Target, DUF357 domain-containing protein: MLFISMCKAYAEREMNRMKTIFQSLEPVDHEFYRFAENYYKDGLHFFEKEMFPEAFEAFIISWAYLDVCLKLGIINVPDELRHYFTV

Starting antibody Fv, numbered sequentially along each chain: VH: QVQLVQSGAEVKKPGSSVKVSCKASGGIFSDYGFSWVRQAPGQGLEWMGWIWAASGKANYAQKFQGRVIITADESSNTAYMELNSLKSEDTAVYYCAKIDLEIDPGEGVIMTLIPSIWGQGTMVTVSS VL: DIVLTQTPLSLPVSLGDQASISCRSSQSPVHSNGNSYVHWYLQKPGQSPKLLIYKTSSRASGVPDRFSGSGSGTDFTLKISRVEAEDLGVYFCSQSNGLTSITFGAGTKLELK

The two are predicted to dock like this:
Amino acid sequence: MLFISMCKAYAEREMNRMKTIFQSLEPVDHEFYRFAENYYKDGLHFFEKEMFPEAFEAFIISWAYLDVCLKLGIINVPDELRHYFTV
Amino acid sequence: QVQLVQSGAEVKKPGSSVKVSCKASGGIFSDYGFSWVRQAPGQGLEWMGWIWAASGKANYAQKFQGRVIITADESSNTAYMELNSLKSEDTAVYYCAKIDLEIDPGEGVIMTLIPSIWGQGTMVTVSS
Amino acid sequence: DIVLTQTPLSLPVSLGDQASISCRSSQSPVHSNGNSYVHWYLQKPGQSPKLLIYKTSSRASGVPDRFSGSGSGTDFTLKISRVEAEDLGVYFCSQSNGLTSITFGAGTKLELK
């Protein structure tokens, strides 16, 4: 009970973070960006099915691929989003 | 199945430049990163730098900064490495390698670059 | 920059022997959060390096299961359970500093006694 409630809270926090980020990005045609999008969609699917540890992990992987894209120059992020990344 | 085919051997004089090509076939060139690595006769592997084709962003080993230029041309599916101001110690086999990226989401996200598919190598001999 | 130290530099064996090659990373556990990956290559004479093991312990496609990798922190090991003639050559370990750079060890020559 408490464990599931904590996992939901962590997954929901990451879900909302990723939603904000993707709403502000312009898509690019690159496999790492597509991986980020696909992991985000997987996270939404897991969250809807109440699979909160799986959702949390998917959102973290999605974020990691966007961080890679930023570091490799594949995407640019608006300045207000830079605090989400390890640049 | 990605394959990398490099340009032929070159003999150069000290002070000149060399530009080695690495043509990729298979897959989507703009998705790839490429690393350049050299090996002097009887010596180990020495990383020179990488490039990511989609952005054209390159990063160089400190030893080669200012002498090496790594580029990628999507129209020809070819990566290039140009080494300037050649010296005899630059005599080596020059390899290109396609870089794989792995991300492990465990505790503390871990990222690693893996030169996975290698070209056949290009011998560059620098002699007076 | 990361420095990878391989030992031994030369490893004489008989066919059928077990072989073990070490790779030590200068990368601090604090900076790597105690987690890092090493990759292993075999280079036969006149050939390009071939990937054997990636992410410390994962075998590349087509690599026999007599090859295994292990390690954590700064210490990594490649083992060959029964050396065959096709395994002779120079073994290199490799590690990246995140997305920034790549480093190779000096190599270990696996050769017949």

Every structure and outcome here reflects how a prediction model saw the interface, and none was measured in a laboratory.

## Round 1: VH Lys57Asn

With VH Lys57Asn in CDR-H2, the modelled interface deteriorated. Lysine had hydrogen-bonded to the backbone of target Lys71 and rested against target Leu72. The shorter asparagine bonded to the Leu72 backbone instead and gave up the packing, while VL Leu99 also lost touch with Leu72. Poorer burial of this target leucine was a plausible cause, and the starting sequence remained the working design.

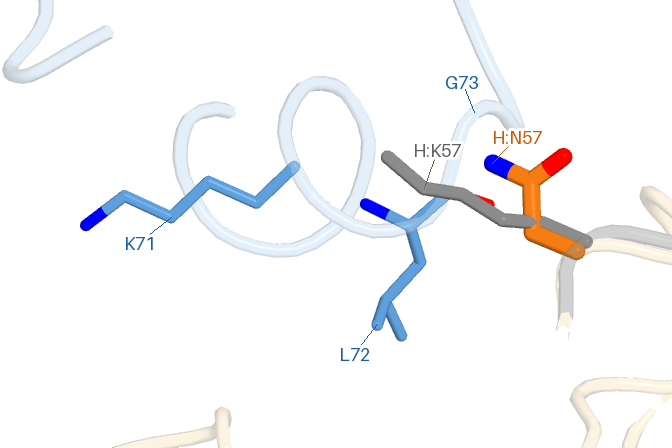
VH Lys57Asn is shown with the old side chain in gray, the new one in orange, and target Lys71, Leu72 and Gly73 in blue. Each close-up shows one of several predicted models, with close polar atoms joined by dashes; only those that persist from model to model count as bonds in the text.

## Round 2: VH Pro105Val

The CDR-H3 substitution VH Pro105Val was predicted to bind better. Proline had lain against target Glu57 and Ile61, whereas valine met Ile60 and Ile61. A small, branched hydrocarbon probably suited these nonpolar neighbours, and removing the proline ring may also have relaxed the loop. Val105 entered the working design.

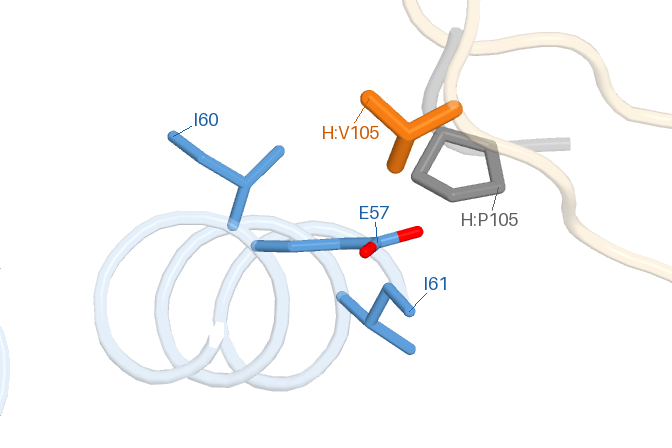
VH Pro105Val is shown beside target Glu57, Ile60 and Ile61.

## Round 3: VH Tyr32Ser

VH Tyr32Ser, in CDR-H1, came out behind in the prediction and was dropped. Neither residue made steady contact with the target, and VH Ile103 even gained a contact with target Val68, so the contacts did not explain the loss. The aromatic ring may have supported the antibody's own loops.

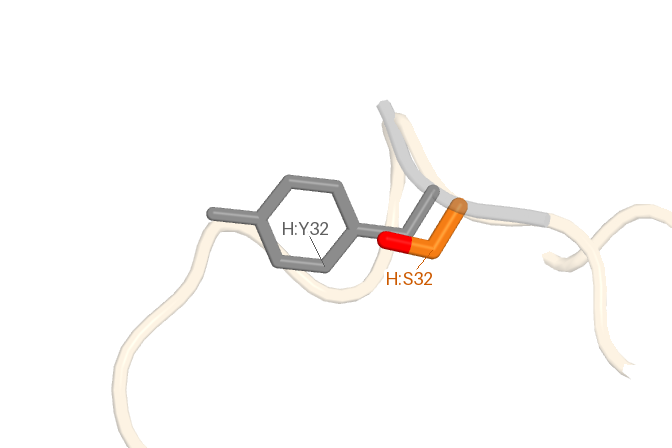
VH Tyr32Ser is shown with no target residue near enough to draw.

## Round 4: VL Val30Leu

VL Val30Leu, in CDR-L1, left the prediction essentially unchanged. Neither side chain engaged the target consistently, so the extra carbon apparently had little to act on. The working design kept valine.

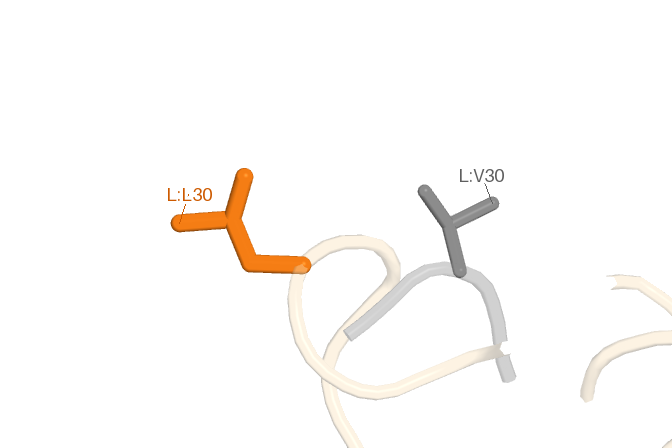
VL Val30Leu is shown with the old binder laid onto the new pose and no target residue within drawing range.

## Round 5: VH Lys57Ile and Val105Leu

Together, VH Lys57Ile in CDR-H2 and VH Val105Leu in CDR-H3 were expected to reduce affinity. Isoleucine still touched target Leu72, but its hydrocarbon side chain could not replace lysine's hydrogen bond to the target Lys71 backbone. Leu105 kept target Ile60 and Ile61 and also reached Glu57. The lost bond or the larger side chain at 105 could each have been responsible, and neither substitution was kept.

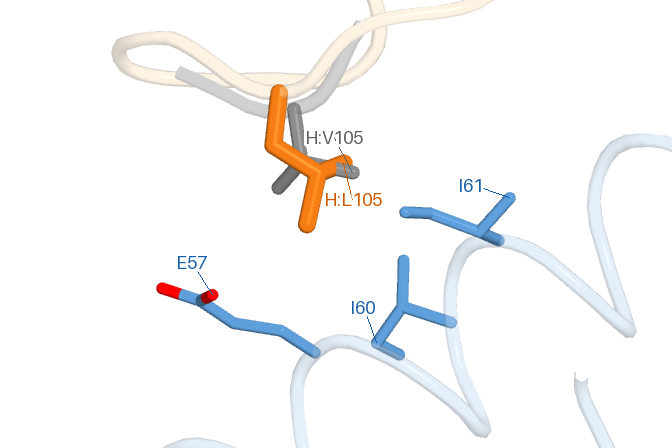
VH Val105Leu is shown with target Glu57, Ile60 and Ile61.

## Round 6: VH Val105Trp

VH Val105Trp was predicted to bind far worse. Valine had sat against target Ile60 and Ile61, but with tryptophan the complex could not be placed reliably, leaving no new contacts to interpret. The indole was probably too bulky for this part of CDR-H3, and valine stayed.

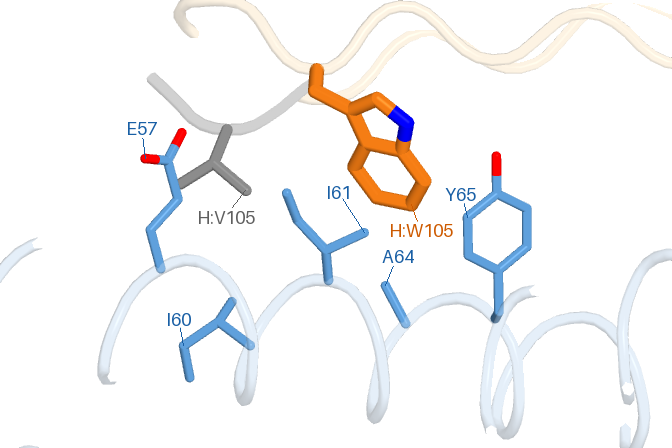
VH Val105Trp is shown among target Glu57, Ile60, Ile61, Ala64 and Tyr65.

## Round 7: VH Ile28Gln and Asp31Tyr

The CDR-H1 pair VH Ile28Gln and Asp31Tyr came out behind the working design in the prediction. Position 28 merely traded a glancing contact with target Arg34 for one with Asp29. VH Asp31 had formed a salt bridge to target Arg34 and backbone-mediated hydrogen bonds with His30 and Glu31. Tyrosine lay against target His30 and Glu31 and hydrogen-bonded to Asp29 and Arg34, while VH Ser30 lost its backbone bond to His30. Losing the charge pair may have mattered most, though the round did not separate the substitutions. Both were discarded.

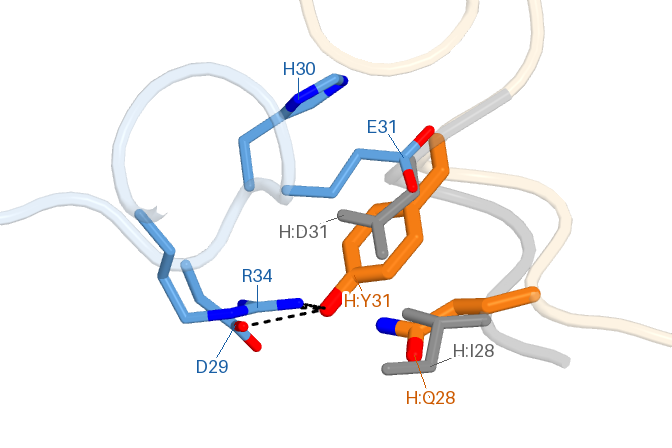
VH Asp31Tyr and Ile28Gln are shown with target Asp29, His30, Glu31 and Arg34.

## Round 8: VH Trp52Met and Leu101Met

When VH Trp52Met in CDR-H2 was combined with VH Leu101Met in CDR-H3, the modelled interface deteriorated sharply. Trp52 had covered target Phe32 and Leu72, and Leu101 had met target Phe32 and Val68. The variant yielded no trustworthy binding arrangement and was set aside. Flexible methionines may have fitted this hydrophobic patch poorly, but neither could be blamed individually.

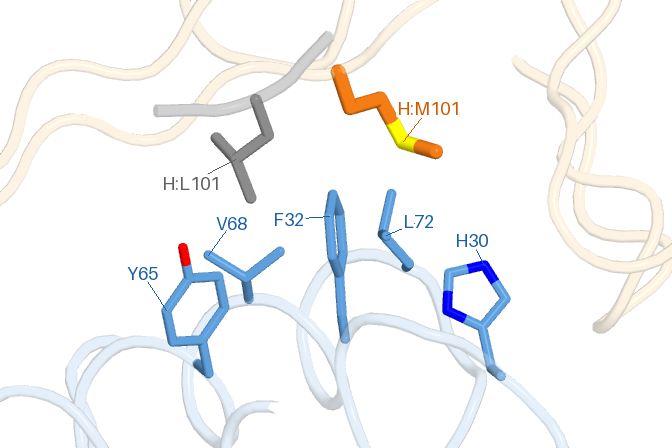
VH Leu101Met is shown with target His30, Phe32, Tyr65, Val68 and Leu72.

## Round 9: VH Ala58Thr and VL Val38Pro

With VH Ala58Thr in CDR-H2 and VL Val38Pro in CDR-L1, the modelled interface improved. Neither position had a steady target contact before or after, so direct interactions offered no explanation. An effect on loop shape was possible, from either substitution or both. The pair joined the working design.

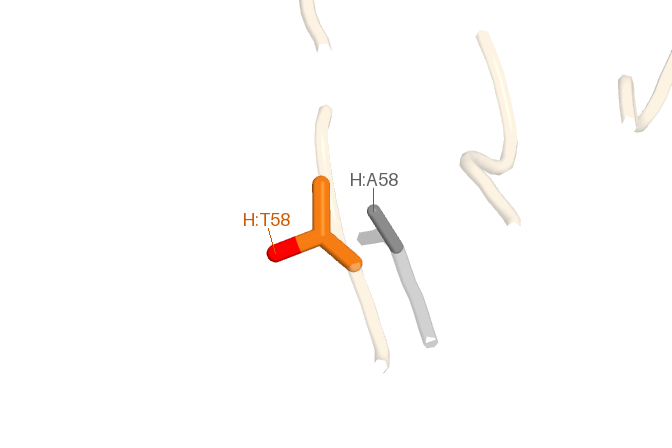
VH Ala58Thr is shown without target residues, none being close enough to draw.

## Round 10: VH Trp52Leu

VH Trp52Leu, in CDR-H2, was expected to reduce affinity greatly. Tryptophan had spanned target Phe32 and Leu72, and with leucine the model found no dependable placement. Hydrophobic character alone seemed insufficient here, suggesting a need for the broad, flat indole. Trp52 was retained.

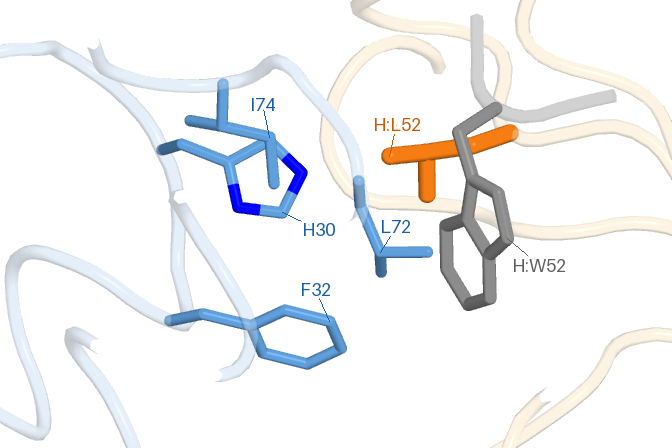
VH Trp52Leu is shown near target His30, Phe32, Leu72 and Ile74.

## Round 11: VH Leu101Val

In CDR-H3, VH Leu101Val came out about level in the prediction. Leucine by now touched target Phe32, Tyr65 and Val68. The shorter valine kept Phe32 and Val68 but missed Tyr65, while VH Val109 gained contact with target Trp63. These changes may have offset each other or simply mattered little, and leucine stayed.

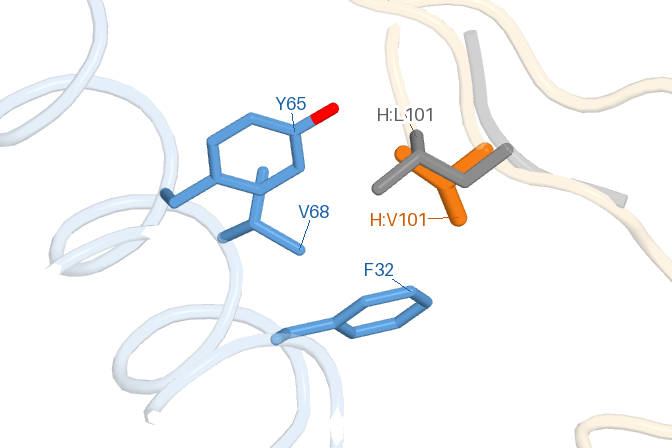
VH Leu101Val is shown with target Phe32, Tyr65 and Val68.

## Round 12: VH Leu101Tyr

VH Leu101Tyr fell far behind in the prediction and was not kept. Tyrosine touched target Phe32, Tyr65 and Val68 just as leucine had, but VH Met111 lost contact with Val68. That alone hardly explained so large a drop. A bulky ring with a polar hydroxyl may have crowded a nonpolar site that accepted both leucine and valine.

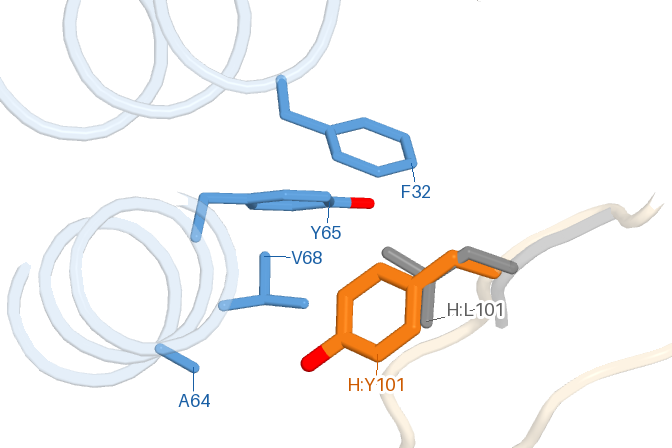
VH Leu101Tyr is shown among target Phe32, Ala64, Tyr65 and Val68.

## Round 13: VH Asp31Ser

The CDR-H1 substitution VH Asp31Ser was predicted to bind worse. Serine only grazed target His30 and Glu31, losing the hydrogen bonds there and the salt bridge to target Arg34. Aspartate's interactions apparently outweighed its unfavorable closeness to the negatively charged Glu31. A new contact between VH Lys57 and target Lys71 did not compensate, and Asp31 remained.

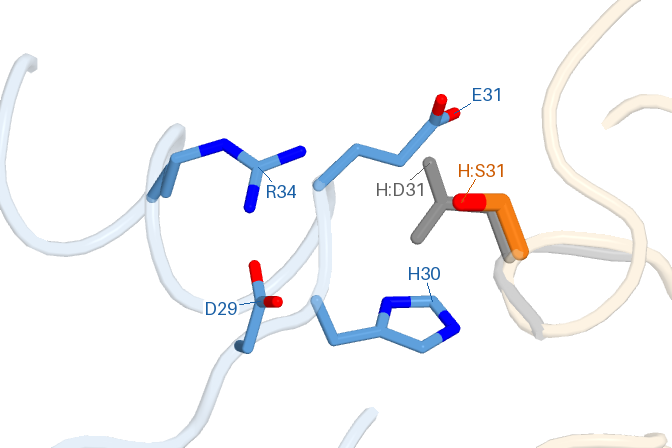
VH Asp31Ser is shown beside target Asp29, His30, Glu31 and Arg34.

## Round 14: VH Met111Tyr

VH Met111Tyr, in CDR-H3, was expected to enhance affinity. Tyrosine preserved methionine's contacts with target Ala64, Asp67 and Val68 and added a hydrogen bond to Asp67, while VH Val109 came to rest on target Trp63. This mixed helical surface probably suited a ring that could cover nonpolar atoms while offering a hydroxyl to the carboxylate. Tyr111 was carried into the working design.

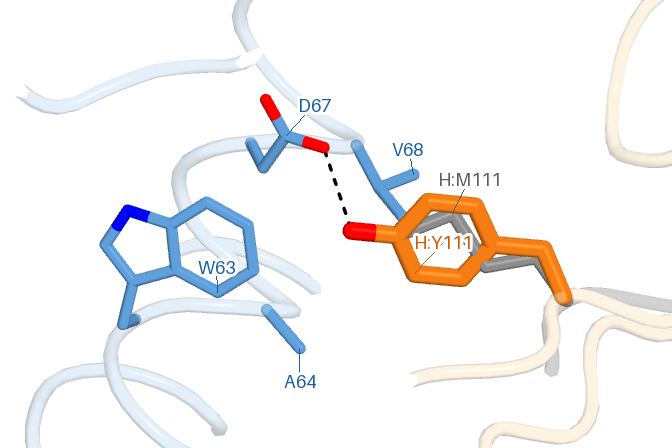
VH Met111Tyr is shown with target Trp63, Ala64, Asp67 and Val68.

## Round 15: VH Trp50Val and Tyr111Arg

The variant carrying VH Trp50Val in CDR-H2 and VH Tyr111Arg in CDR-H3 was predicted to bind far worse. Valine lost tryptophan's contact with target Leu72. Arginine formed a salt bridge with target Asp67 and kept Val68, but no longer covered Ala64. Elsewhere, VH Lys57 exchanged its hydrogen bond to target Lys71 for packing, VH Val109 left target Trp63, and VH Val105 gained contact with target Glu57 and Ile61. The new charge pair apparently could not repay the lost aromatic surface, although the cost could not be assigned to either substitution. Neither was adopted.

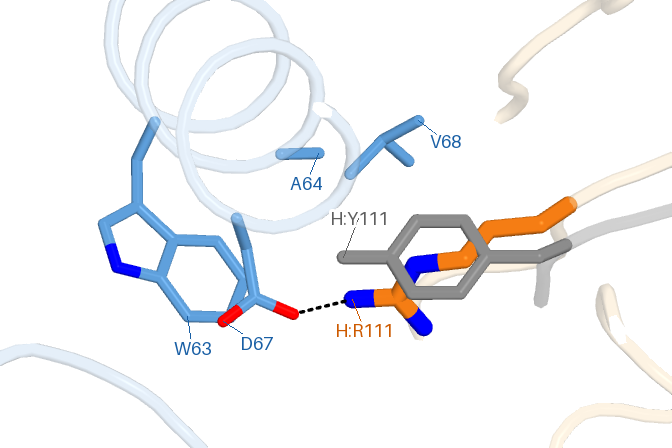
VH Tyr111Arg is shown near target Trp63, Ala64, Asp67 and Val68.

## Round 16: VH Asp31Ala

With VH Asp31Ala in CDR-H1, the modelled interface deteriorated. Alanine only brushed target His30 and Glu31, with neither aspartate's hydrogen bonds nor its salt bridge to Arg34. VH Leu101 also lost target Tyr65, and VH Val109 lost target Trp63. As with serine and tyrosine, the missing negative charge was a likely cause, and aspartate was kept.

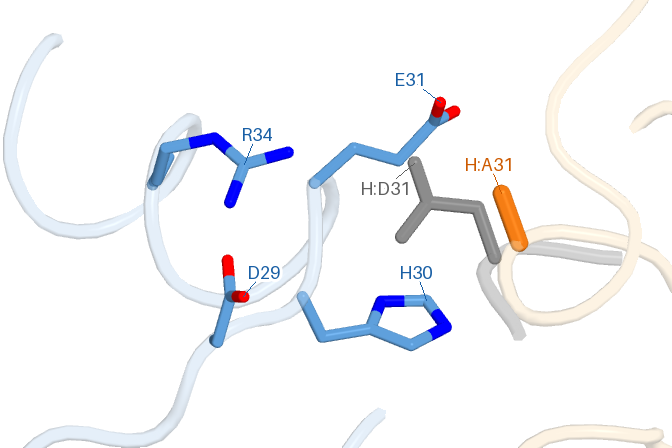
VH Asp31Ala is shown with target Asp29, His30, Glu31 and Arg34.

## The resulting design

The best design was the working design from round 14, carrying VH Ala58Thr, Pro105Val and Met111Tyr together with VL Val38Pro. It was predicted to bind far better than the starting antibody, and its interface was modelled with confidence.

Final sequence: VH: QVQLVQSGAEVKKPGSSVKVSCKASGGIFSDYGFSWVRQAPGQGLEWMGWIWAASGKTNYAQKFQGRVIITADESSNTAYMELNSLKSEDTAVYYCAKIDLEIDVGEGVIYTLIPSIWGQGTMVTVSS VL: DIVLTQTPLSLPVSLGDQASISCRSSQSPVHSNGNSYPHWYLQKPGQSPKLLIYKTSSRASGVPDRFSGSGSGTDFTLKISRVEAEDLGVYFCSQSNGLTSITFGAGTKLELK

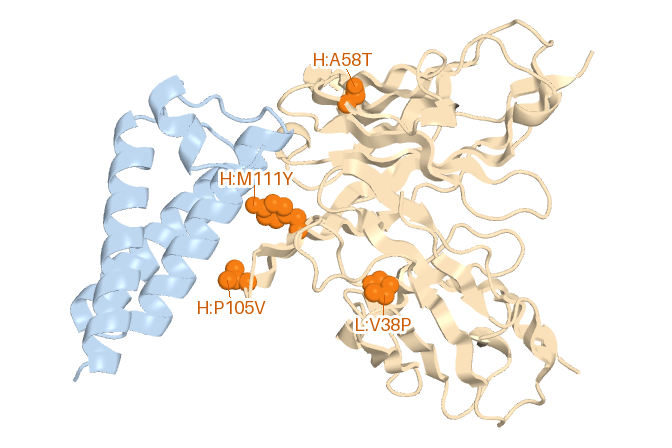
The whole final complex is shown with the target in pale blue, the binder in pale orange, and side chains that differ from the start as orange spheres.

## What the target wanted from a binder

The predictions favored well-fitted hydrophobic cover over target Phe32, Val68 and Leu72. This meant tryptophan at VH 52 and a modest aliphatic residue, leucine or valine, at VH 101. VH Trp50, VH Ile103 and VL Leu99 extended the nonpolar interface, though none was tested alone. Valine was preferred at VH 105, beside target Ile60, and tyrosine at VH 111, where it combined packing with a hydrogen bond to target Asp67.

Among polar contacts, the predictions favored aspartate at VH 31, opposite target Arg34, and lysine at VH 57, reaching the target Lys71 backbone. The untested VH Ser55 bonded to the neighbouring target backbone at Leu72.

The predictions argued against large aromatics at VH 101 and 105, smaller replacements for VH Trp52, and neutral residues at VH 31. They also cautioned against treating positions without target contacts as free to change: serine at VH 32 was unfavorable, whereas VH Thr58 and VL Pro38 were favored as a pair.